Biochemist: The target is a Knr4/Smi1-like domain-containing protein from Microcoleaceae.

Target sequence: MSKLYQNKNKKKLQPPGVDLKPLQIDETIVSGLLNKQRDGFKEELMSSMTKLIEQMESMGLINAESLFEDENFNVEEFEEKIKKILGNGSLDVTSKTLNRYLKYLKEKIEMPCYLTGAEEFLWEEEYLYGAGNPKDYEKLKKTNPSYTDIFSLEQFQGGVDEMDGIIVDVKRVNDNRKFALPLAELEVSDEDSGNYTLVEDYLTWFVNYL

Starting minibinder: MNELFYKRLKRLLTILRTTQQILQKLEKSGDIDEEKQKKLEDRMQKVLKMIARLLNMGGFPNFDLDFFKIRIR

Predicted starting complex, target first:
């Protein structure tokens, strides 16, 4: 981030009195350094993935044969599906393609549509994996969206965001609180619903072509 | 092992496999799109980190994250 020390929400992340001087680094030098850091990166990544899968299998957490037996995902077929939705040859995630996808989902999503967090939300990580106080977590869940909540999809009036993608307006079923959430952070609760595939295809495109 | 933990693990592994397949197609096609390759590789690394975090939460704290030395933190 060339604006690493120009954070808009610095009051929340920095103690008072901390003066973070901006680093003045030539972009050409930074680009060259990043390219050098990536030497052997792909090989390390594939090795790390293989070791992690082997470790999980040795602990009985997964069955590697079962994990790879589902060869239903075909990249070429998937990309053809997305091209039909986007109406052009580009698969890149941009504001333009996000708006086209939004239009498609508005037309195809059937209401009612119930959603849950696909994963924990960022604010929850400190409490689930870190040192956050469990009593504070339960209190914060009352006013913040939790991955364990059930949401009703209400509207698509949040539009699109370059960073977070399609934003949906949802209502939490238990207390009727309203949130505007990235659709890419949500999952359709009913895996047998036609909406499930619509949202999962969007997620697959958004995270892999961004 | 509870059902939610296993569901989340399967979902992360599915994302990882899907991203890997897309990366393999890009490399196989011979197209020179280094920026896209880097983005997909970074995505795979992020997902591997998420899996390691999930495993630590599930009581498997000895997964060695040093395998992911190039990972963005």
């Amino acid at each position: 981030m060339s604006k690493l020390y120009q954070n808009k929400n610095k009051k929340k992340l920095q103690p008072p009195g901390v003066d973070l001087k901006p680093l003045q680094i030539d972009e050409t030098i930074v680009s060259g350094l990043l390219n050098k850091q990536r030497d052997g990166f792909k090989e390390e990544l594939m090795s790390s993935m293989t070791k992690l899968i082997e470790q999980m299998e040795s602990m009985g957490l997964i069955n590697a044969e079962s994990l790879f037996e589902d060869e239903n995902f075909n990249v070429e077929e998937f990309e053809e599906k997305i091209k039909k939705i986007l109406g052009n040859g580009s698969l890149d995630v941009t504001s333009k393609t996000l708006n086209r996808y939004l239009k498609y989902l508005k037309e195809k999503i059937e209401m009612p549509c119930y959603l849950t967090g696909a994963e924990e939300f960022l604010w929850e990580e400190e409490y689930l994996y870190g040192a956050g106080n469990p009593k504070d977590y339960e209190k914060l869940k009352k006013t913040n969206p939790s991955y364990t909540d059930i949401f009703s999809l209400e509207q698509f009036q949040g539009g699109v965001d370059e960073m977070d993608g399609i934003i949906v307006d949802v209502k939490r079923v238990n207390d009727n609180r309203k949130f505007a959430l990235p659709l890419a952070e949500l999952e359709v609760s009913d895996e047998d619903s036609g909406n499930y595939t619509l949202v999962e295809d969007y997620l697959t495109w958004f995270v892999n072509y961004l | 092992m509870n059902e939610l933990f296993y569901k989340r693990l399967k979902r992360l592994l599915t994302i990882l496999r899907t991203t890997q397949q897309i990366l393999q197609k890009l490399e196989k096609s011979g197209d020179i799109d280094e920026e896209k390759q880097k983005k997909l590789e970074d995505r795979m690394q992020k997902v591997l980190k998420m899996i390691a975090r999930l495993l630590n939460m599930g009581g498997f704290p000895n997964f060695d994250l040093d395998f992911f030395k190039i990972r963005i933190r």

Structural biologist: Every structure and outcome we discuss is a computational prediction, not an assay result.

Biochemist: What does Leu40→Asn do in the binder's second helix?

Structural biologist: Leu40 packs against the target's Asn208. The mutant comes out behind in the prediction. Asn40 hydrogen-bonds to the backbone of Asn208, but the binder's Lys39 loses its backbone bond to Leu210. The new polar contact probably cannot make up for that and for leucine's nonpolar bulk.

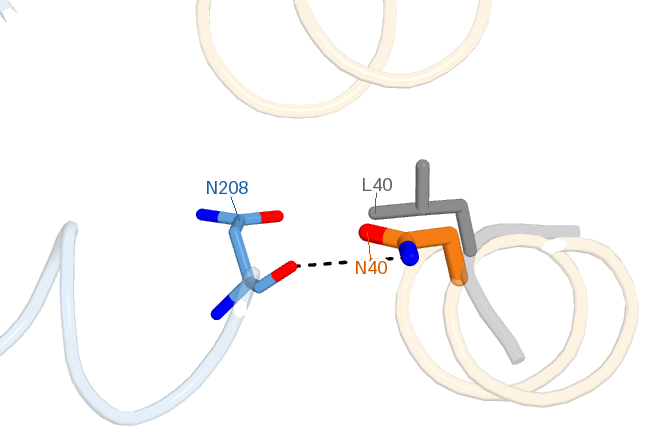
Leu40→Asn beside the target's Asn208, with the old side chain gray, the new one orange and target residues blue. Throughout, dashed lines are the polar contacts of just the one model drawn; a bond that most other predictions lack is treated as absent in the text.

Biochemist: What about Leu9→Thr/Lys25→Pro/Glu41→Val?

Structural biologist: In the first helix, Leu9 touches the target's Met56, while Lys25 lies against Val75 and Glu76 and pairs with Glu79. In the second, Glu41 pairs with Arg38 and touches Phe41 and Leu45. The calculation strongly disfavors this mutant and finds no reliable binding arrangement. Proline may disrupt the helix and valine cannot form a salt bridge, but the effects cannot be separated.

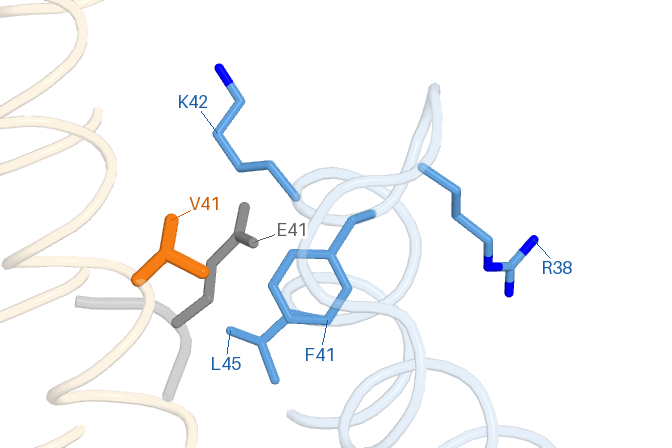
Glu41→Val with the target's Arg38, Phe41, Lys42 and Leu45.

Biochemist: And Met1→Lys/Glu27→Thr?

Structural biologist: The binder's Met1 has no lasting contact, while Glu27, in the first helix, forms a salt bridge with the target's Lys42. The pair is expected to reduce affinity. The binder shifts, Lys1 stays free, and Thr27 only grazes Lys42. The lost charge pair is the likelier cause, though it is not isolated.

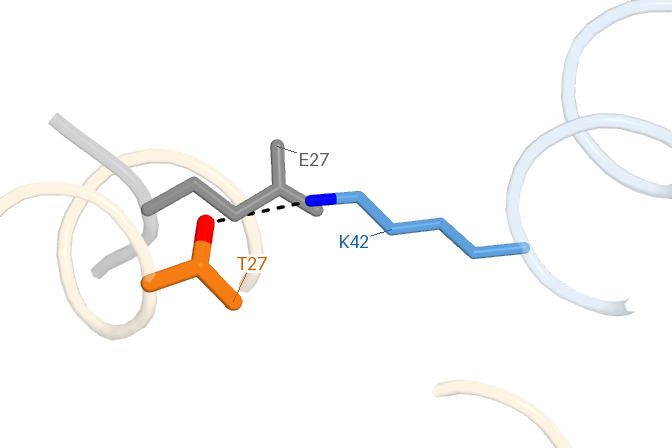
Glu27→Thr near the target's Lys42.

Biochemist: How does Met50→Lys fare in the second helix?

Structural biologist: Met50 rests against Glu119 in a target loop. The mutant comes out ahead in the prediction and becomes the best design so far. Lys50 keeps that packing and adds a salt bridge to Glu119. Lysine probably suits the site because it offers a similarly long chain with a complementary charge at its tip.

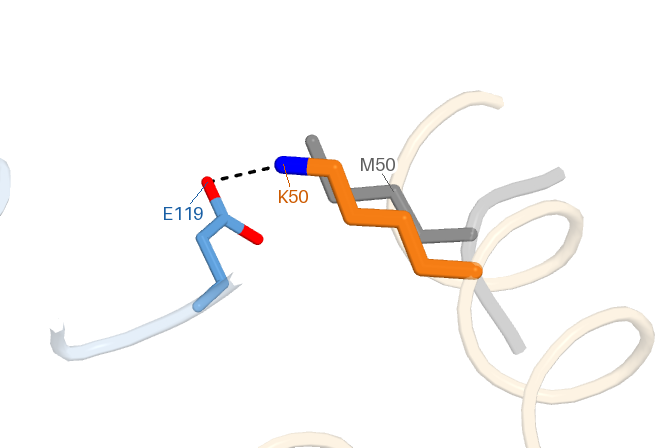
Met50→Lys beside the target's Glu119.

Biochemist: With Lys50 in place, what does Thr19→Arg do?

Structural biologist: Thr19, in the first helix, hydrogen-bonds to the target's Asn208. The substitution is expected to reduce affinity sharply. No dependable complex emerges, so I can only infer that arginine is too long for a site where a small hydroxyl-bearing side chain fits.

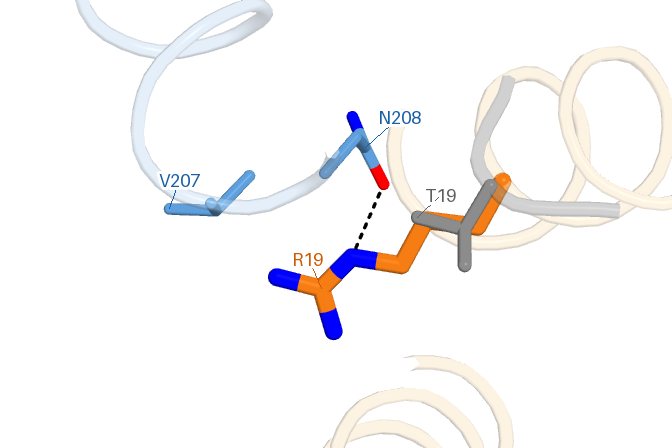
Thr19→Arg with the target's Val207 and Asn208.

Biochemist: What happens with Glu41→Arg?

Structural biologist: The binder's Glu41 pairs with the target's Arg38 and packs against Phe41, Lys42 and Leu45. The calculation disfavors the mutant. Arg41 still touches Phe41 and Leu45, but the salt bridge disappears and the binder moves. A positive charge is probably unwelcome so close to Arg38 and Lys42.

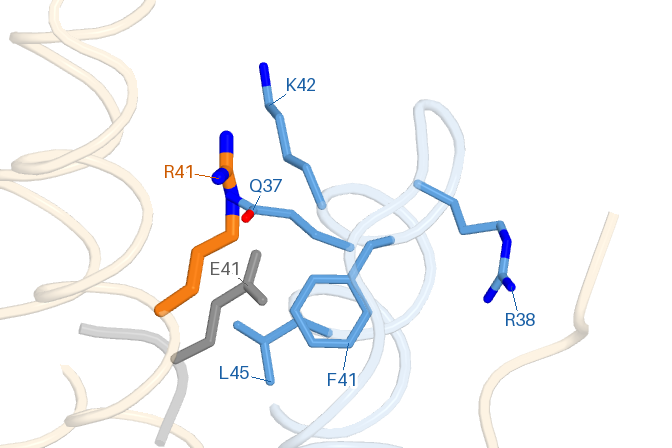
Glu41→Arg among the target's Gln37, Arg38, Phe41, Lys42 and Leu45.

Biochemist: And Lys36→Glu, also in the second helix?

Structural biologist: Lys36 just brushes the target's Asp92. This mutant comes out far behind in the prediction, with no trustworthy placement on the target. Repulsion between glutamate and Asp92 is plausible, although such a faint original contact hardly explains so large an effect.

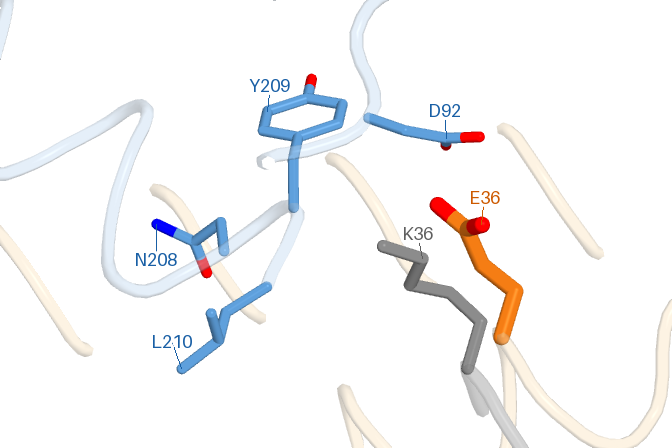
Lys36→Glu with the target's Asp92, Asn208, Tyr209 and Leu210.

Biochemist: What about Lys36→His/Met57→Leu?

Structural biologist: Lys36 has only that glancing contact, and Met57, farther along the same helix, packs against the target's Tyr129. The calculation favors the pair, which gives the new best design so far. His36 hydrogen-bonds to the backbone of Asn208 and lies against Tyr209, while Leu57 stays on Tyr129. Histidine's ability to offer both a ring and a hydrogen bond may help, but neither substitution can claim the gain alone.

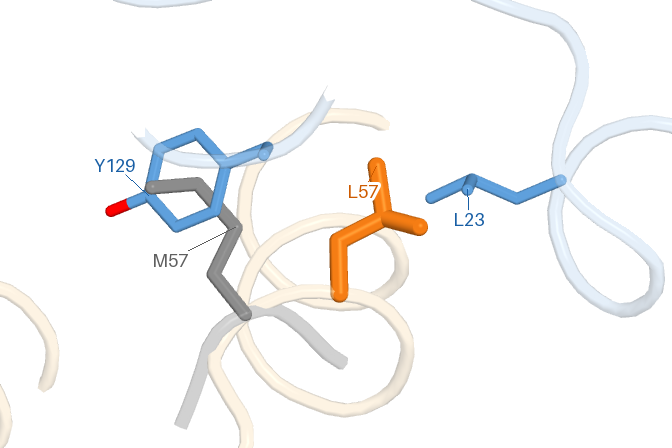
Met57→Leu with the target's Leu23 and Tyr129, the old binder overlaid on the new pose.

Biochemist: Building on that, what does Phe60→Tyr do?

Structural biologist: Phe60 sits in the loop after the second helix and has no persistent target contact in this design. The mutant comes out about level in the prediction and is not kept. Tyr60 reaches the target's Met59 and Leu61, but the binder shifts and its Ile22 loses contact with Phe73. The gain and loss may cancel.

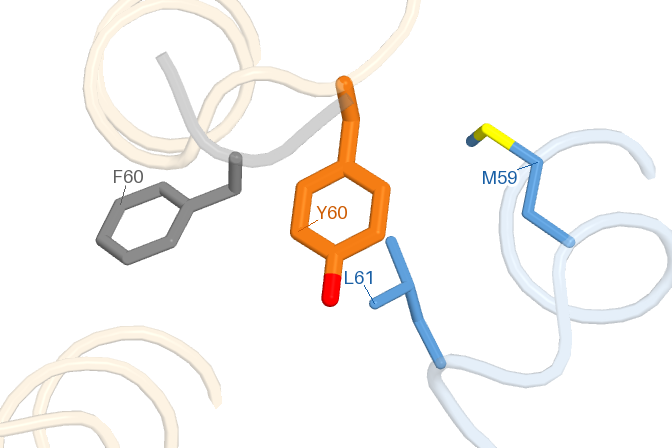
Phe60→Tyr with the target's Met59 and Leu61, the old binder overlaid on the new pose.

Biochemist: And the combination Gln21→Leu/Lys25→His/Phe60→Tyr?

Structural biologist: In the first helix, Gln21 touches the target's Phe73, and Lys25 packs against Val75 and Glu76 while pairing with Glu79. Phe60 again lacks a steady partner. Together the substitutions are expected to enhance affinity, making this the best design so far.

The binder repositions, with Leu21 on Phe73 and Tyr60 on Met59 and Leu61. His25 keeps the packing but gives up the salt bridge. Leucine plausibly suits an aromatic neighbor better than glutamine does. Since Tyr60 alone changes little, the helix substitutions probably matter, though their shares are unknown.

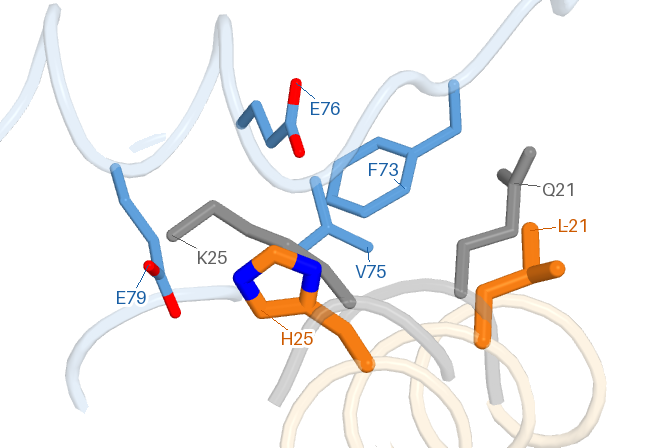
Lys25→His and Gln21→Leu with the target's Phe73, Val75, Glu76 and Glu79.

Biochemist: From that design, what does Tyr6→Gln do?

Structural biologist: Tyr6, early in the first helix, makes only marginal contact with the target's Leu61. Predicted affinity is essentially unchanged, so Tyr6 stays. The binder shifts and Gln6 finds no regular partner, suggesting that the ring contributes little here.

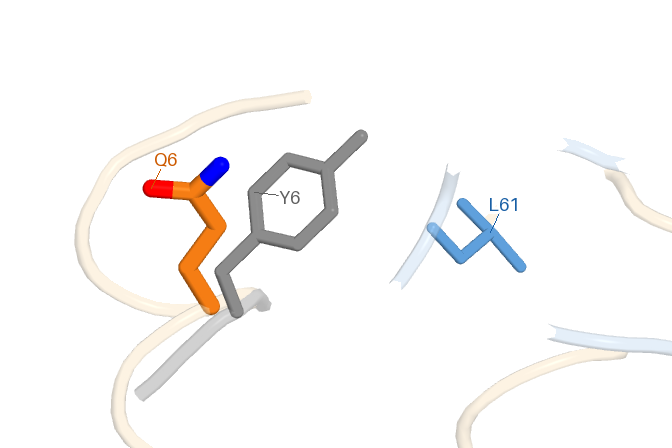
Tyr6→Gln near the target's Leu61.

Biochemist: How about Glu27→His/Phe63→Ile?

Structural biologist: Glu27 pairs with the target's Lys42, and Phe63, in the binder's tail, packs against Leu52, Gln55 and Met59. The mutant comes out behind in the prediction. His27 touches Lys42 without a salt bridge, and Ile63 retains only Gln55. As the binder moves, its Asp42 also loses a salt bridge to Arg38. Either weaker charge pairing or reduced packing could be responsible.

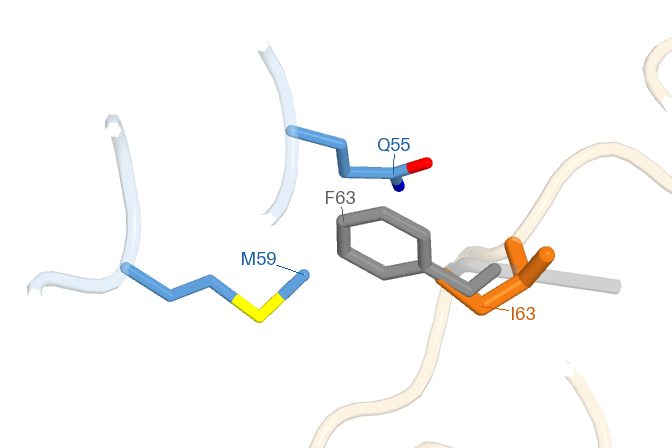
Phe63→Ile with the target's Gln55 and Met59, the old binder overlaid on the new pose.

Biochemist: What does Ile22→Leu do in the first helix?

Structural biologist: Ile22 nestles among the target's Phe73, Val75, Asn208 and Tyr209. The calculation strongly disfavors the substitution. Leu22 keeps the other contacts but loses Tyr209, and the binder's Leu57 comes away from Tyr129, despite some new contacts elsewhere. The two side chains are isomers, so the site probably depends on shape, with isoleucine's branch near the backbone fitting better.

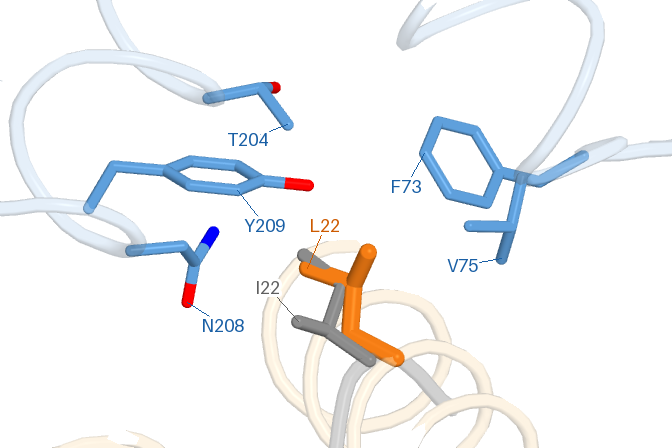
Ile22→Leu among the target's Phe73, Val75, Thr204, Asn208 and Tyr209.

Biochemist: And Phe63→Ile by itself?

Structural biologist: Phe63 again starts against the target's Leu52, Gln55 and Met59. The calculation shows no clear preference, and phenylalanine is retained. With a shift of the binder, Ile63 touches Gln55 and Met59, so a smaller hydrophobic residue seems adequate. That points to Glu27→His as the liability in the earlier pair, alone or in combination with Ile63.

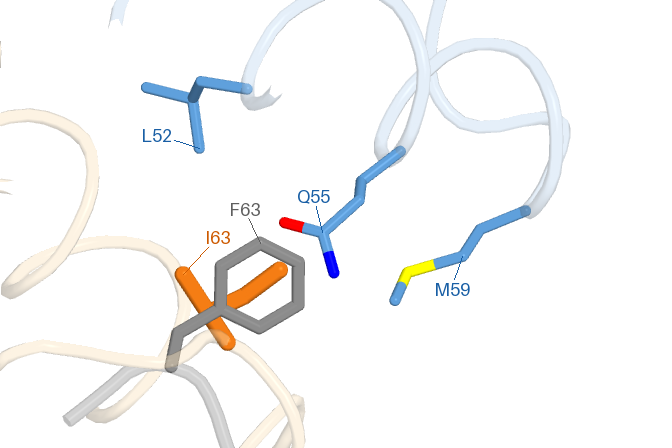
Phe63→Ile with the target's Leu52, Gln55 and Met59.

Biochemist: What about Asp31→Pro/Tyr60→Phe?

Structural biologist: Asp31, in the loop between the binder's helices, has no stable target contact, while Tyr60 lies against the target's Met59 and Leu61. The prediction is about even, and neither substitution is carried forward. Pro31 also stays clear of the target, and Phe60 keeps the same partners as tyrosine, suggesting that the hydroxyl is dispensable.

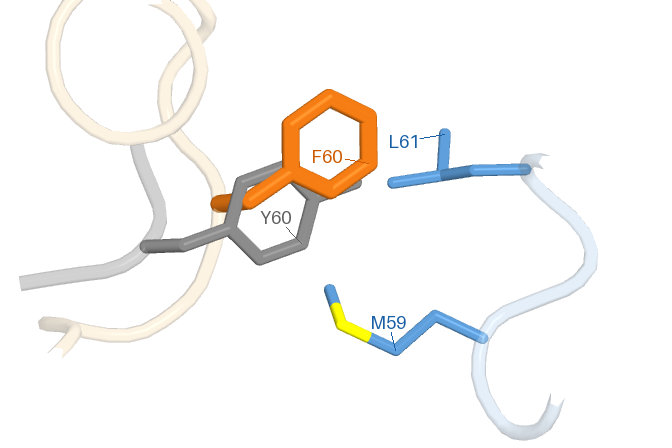
Tyr60→Phe beside the target's Met59 and Leu61.

Biochemist: And Thr14→Ile?

Structural biologist: Thr14, in the first helix, makes no consistent contact with the target. Affinity is expected to stay much the same, so threonine remains. Ile14 packs against the target's Glu71, and the binder's Leu13 picks up Phe68. A nonpolar side chain beside a carboxylate may simply have little to offer.

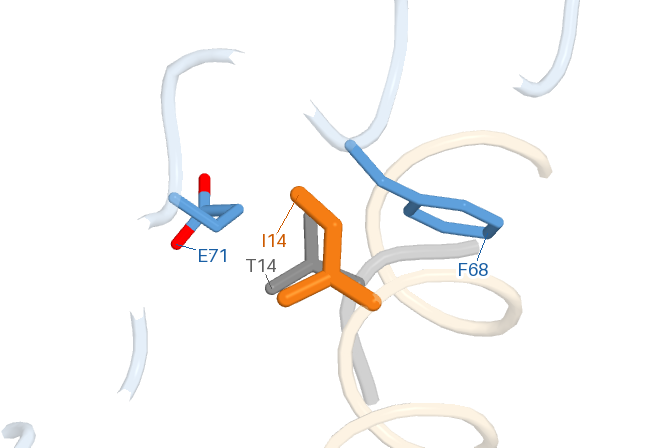
Thr14→Ile with the target's Phe68 and Glu71.

Biochemist: Which design is best overall?

Structural biologist: The one carrying Gln21→Leu/Lys25→His/Lys36→His/Met50→Lys/Met57→Leu/Phe60→Tyr. It comes out far ahead of the starting design in the prediction, and its interface is modelled with confidence.

Final sequence: MNELFYKRLKRLLTILRTTQLILQHLEKSGDIDEEHQKKLEDRMQKVLKKIARLLNLGGYPNFDLDFFKIRIR

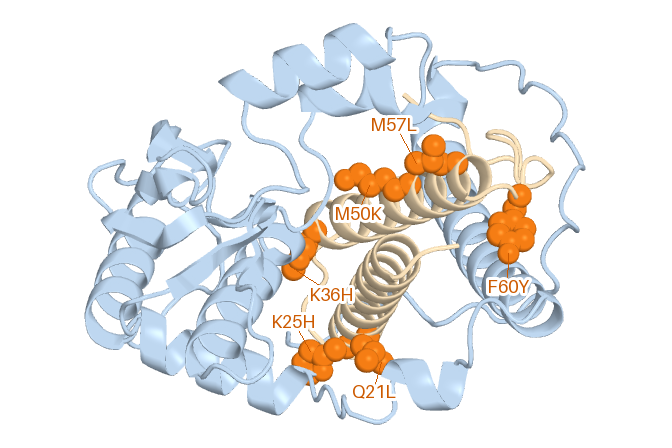
The whole final complex, with the target pale blue, the binder pale orange and the side chains that differ from the start shown as orange spheres.

Biochemist: So what does this target want from a binder?

Structural biologist: The predictions favor nonpolar packing from both helices, supported by matched charges. The binder's Leu9, Leu16, Met44, Leu48, Ile51 and Leu55 cover the target's Leu45, Met46, Met49, Leu52 and Met56, though none of these binder positions is varied alone. Around the target's Asn208 and Tyr209, fit seems especially important: the calculation prefers isoleucine at binder position 22, small polar threonine at 19 and leucine at 40.

For charge, it favors lysine at 50 facing the target's Glu119, and glutamates at 27 and 41 facing Lys42 and Arg38. Leu21, His25, His36 and Leu57 belong to favored combinations, so their individual value is uncertain. Binder positions 6, 14, 31, 60 and 63 tolerate the alternatives tried.

The predictions argue against arginine at 19 or 41, glutamate at 36, asparagine at 40 and even leucine at 22. Removing the acid at 27 or placing proline within the first helix also looks risky, although both appear only alongside other substitutions.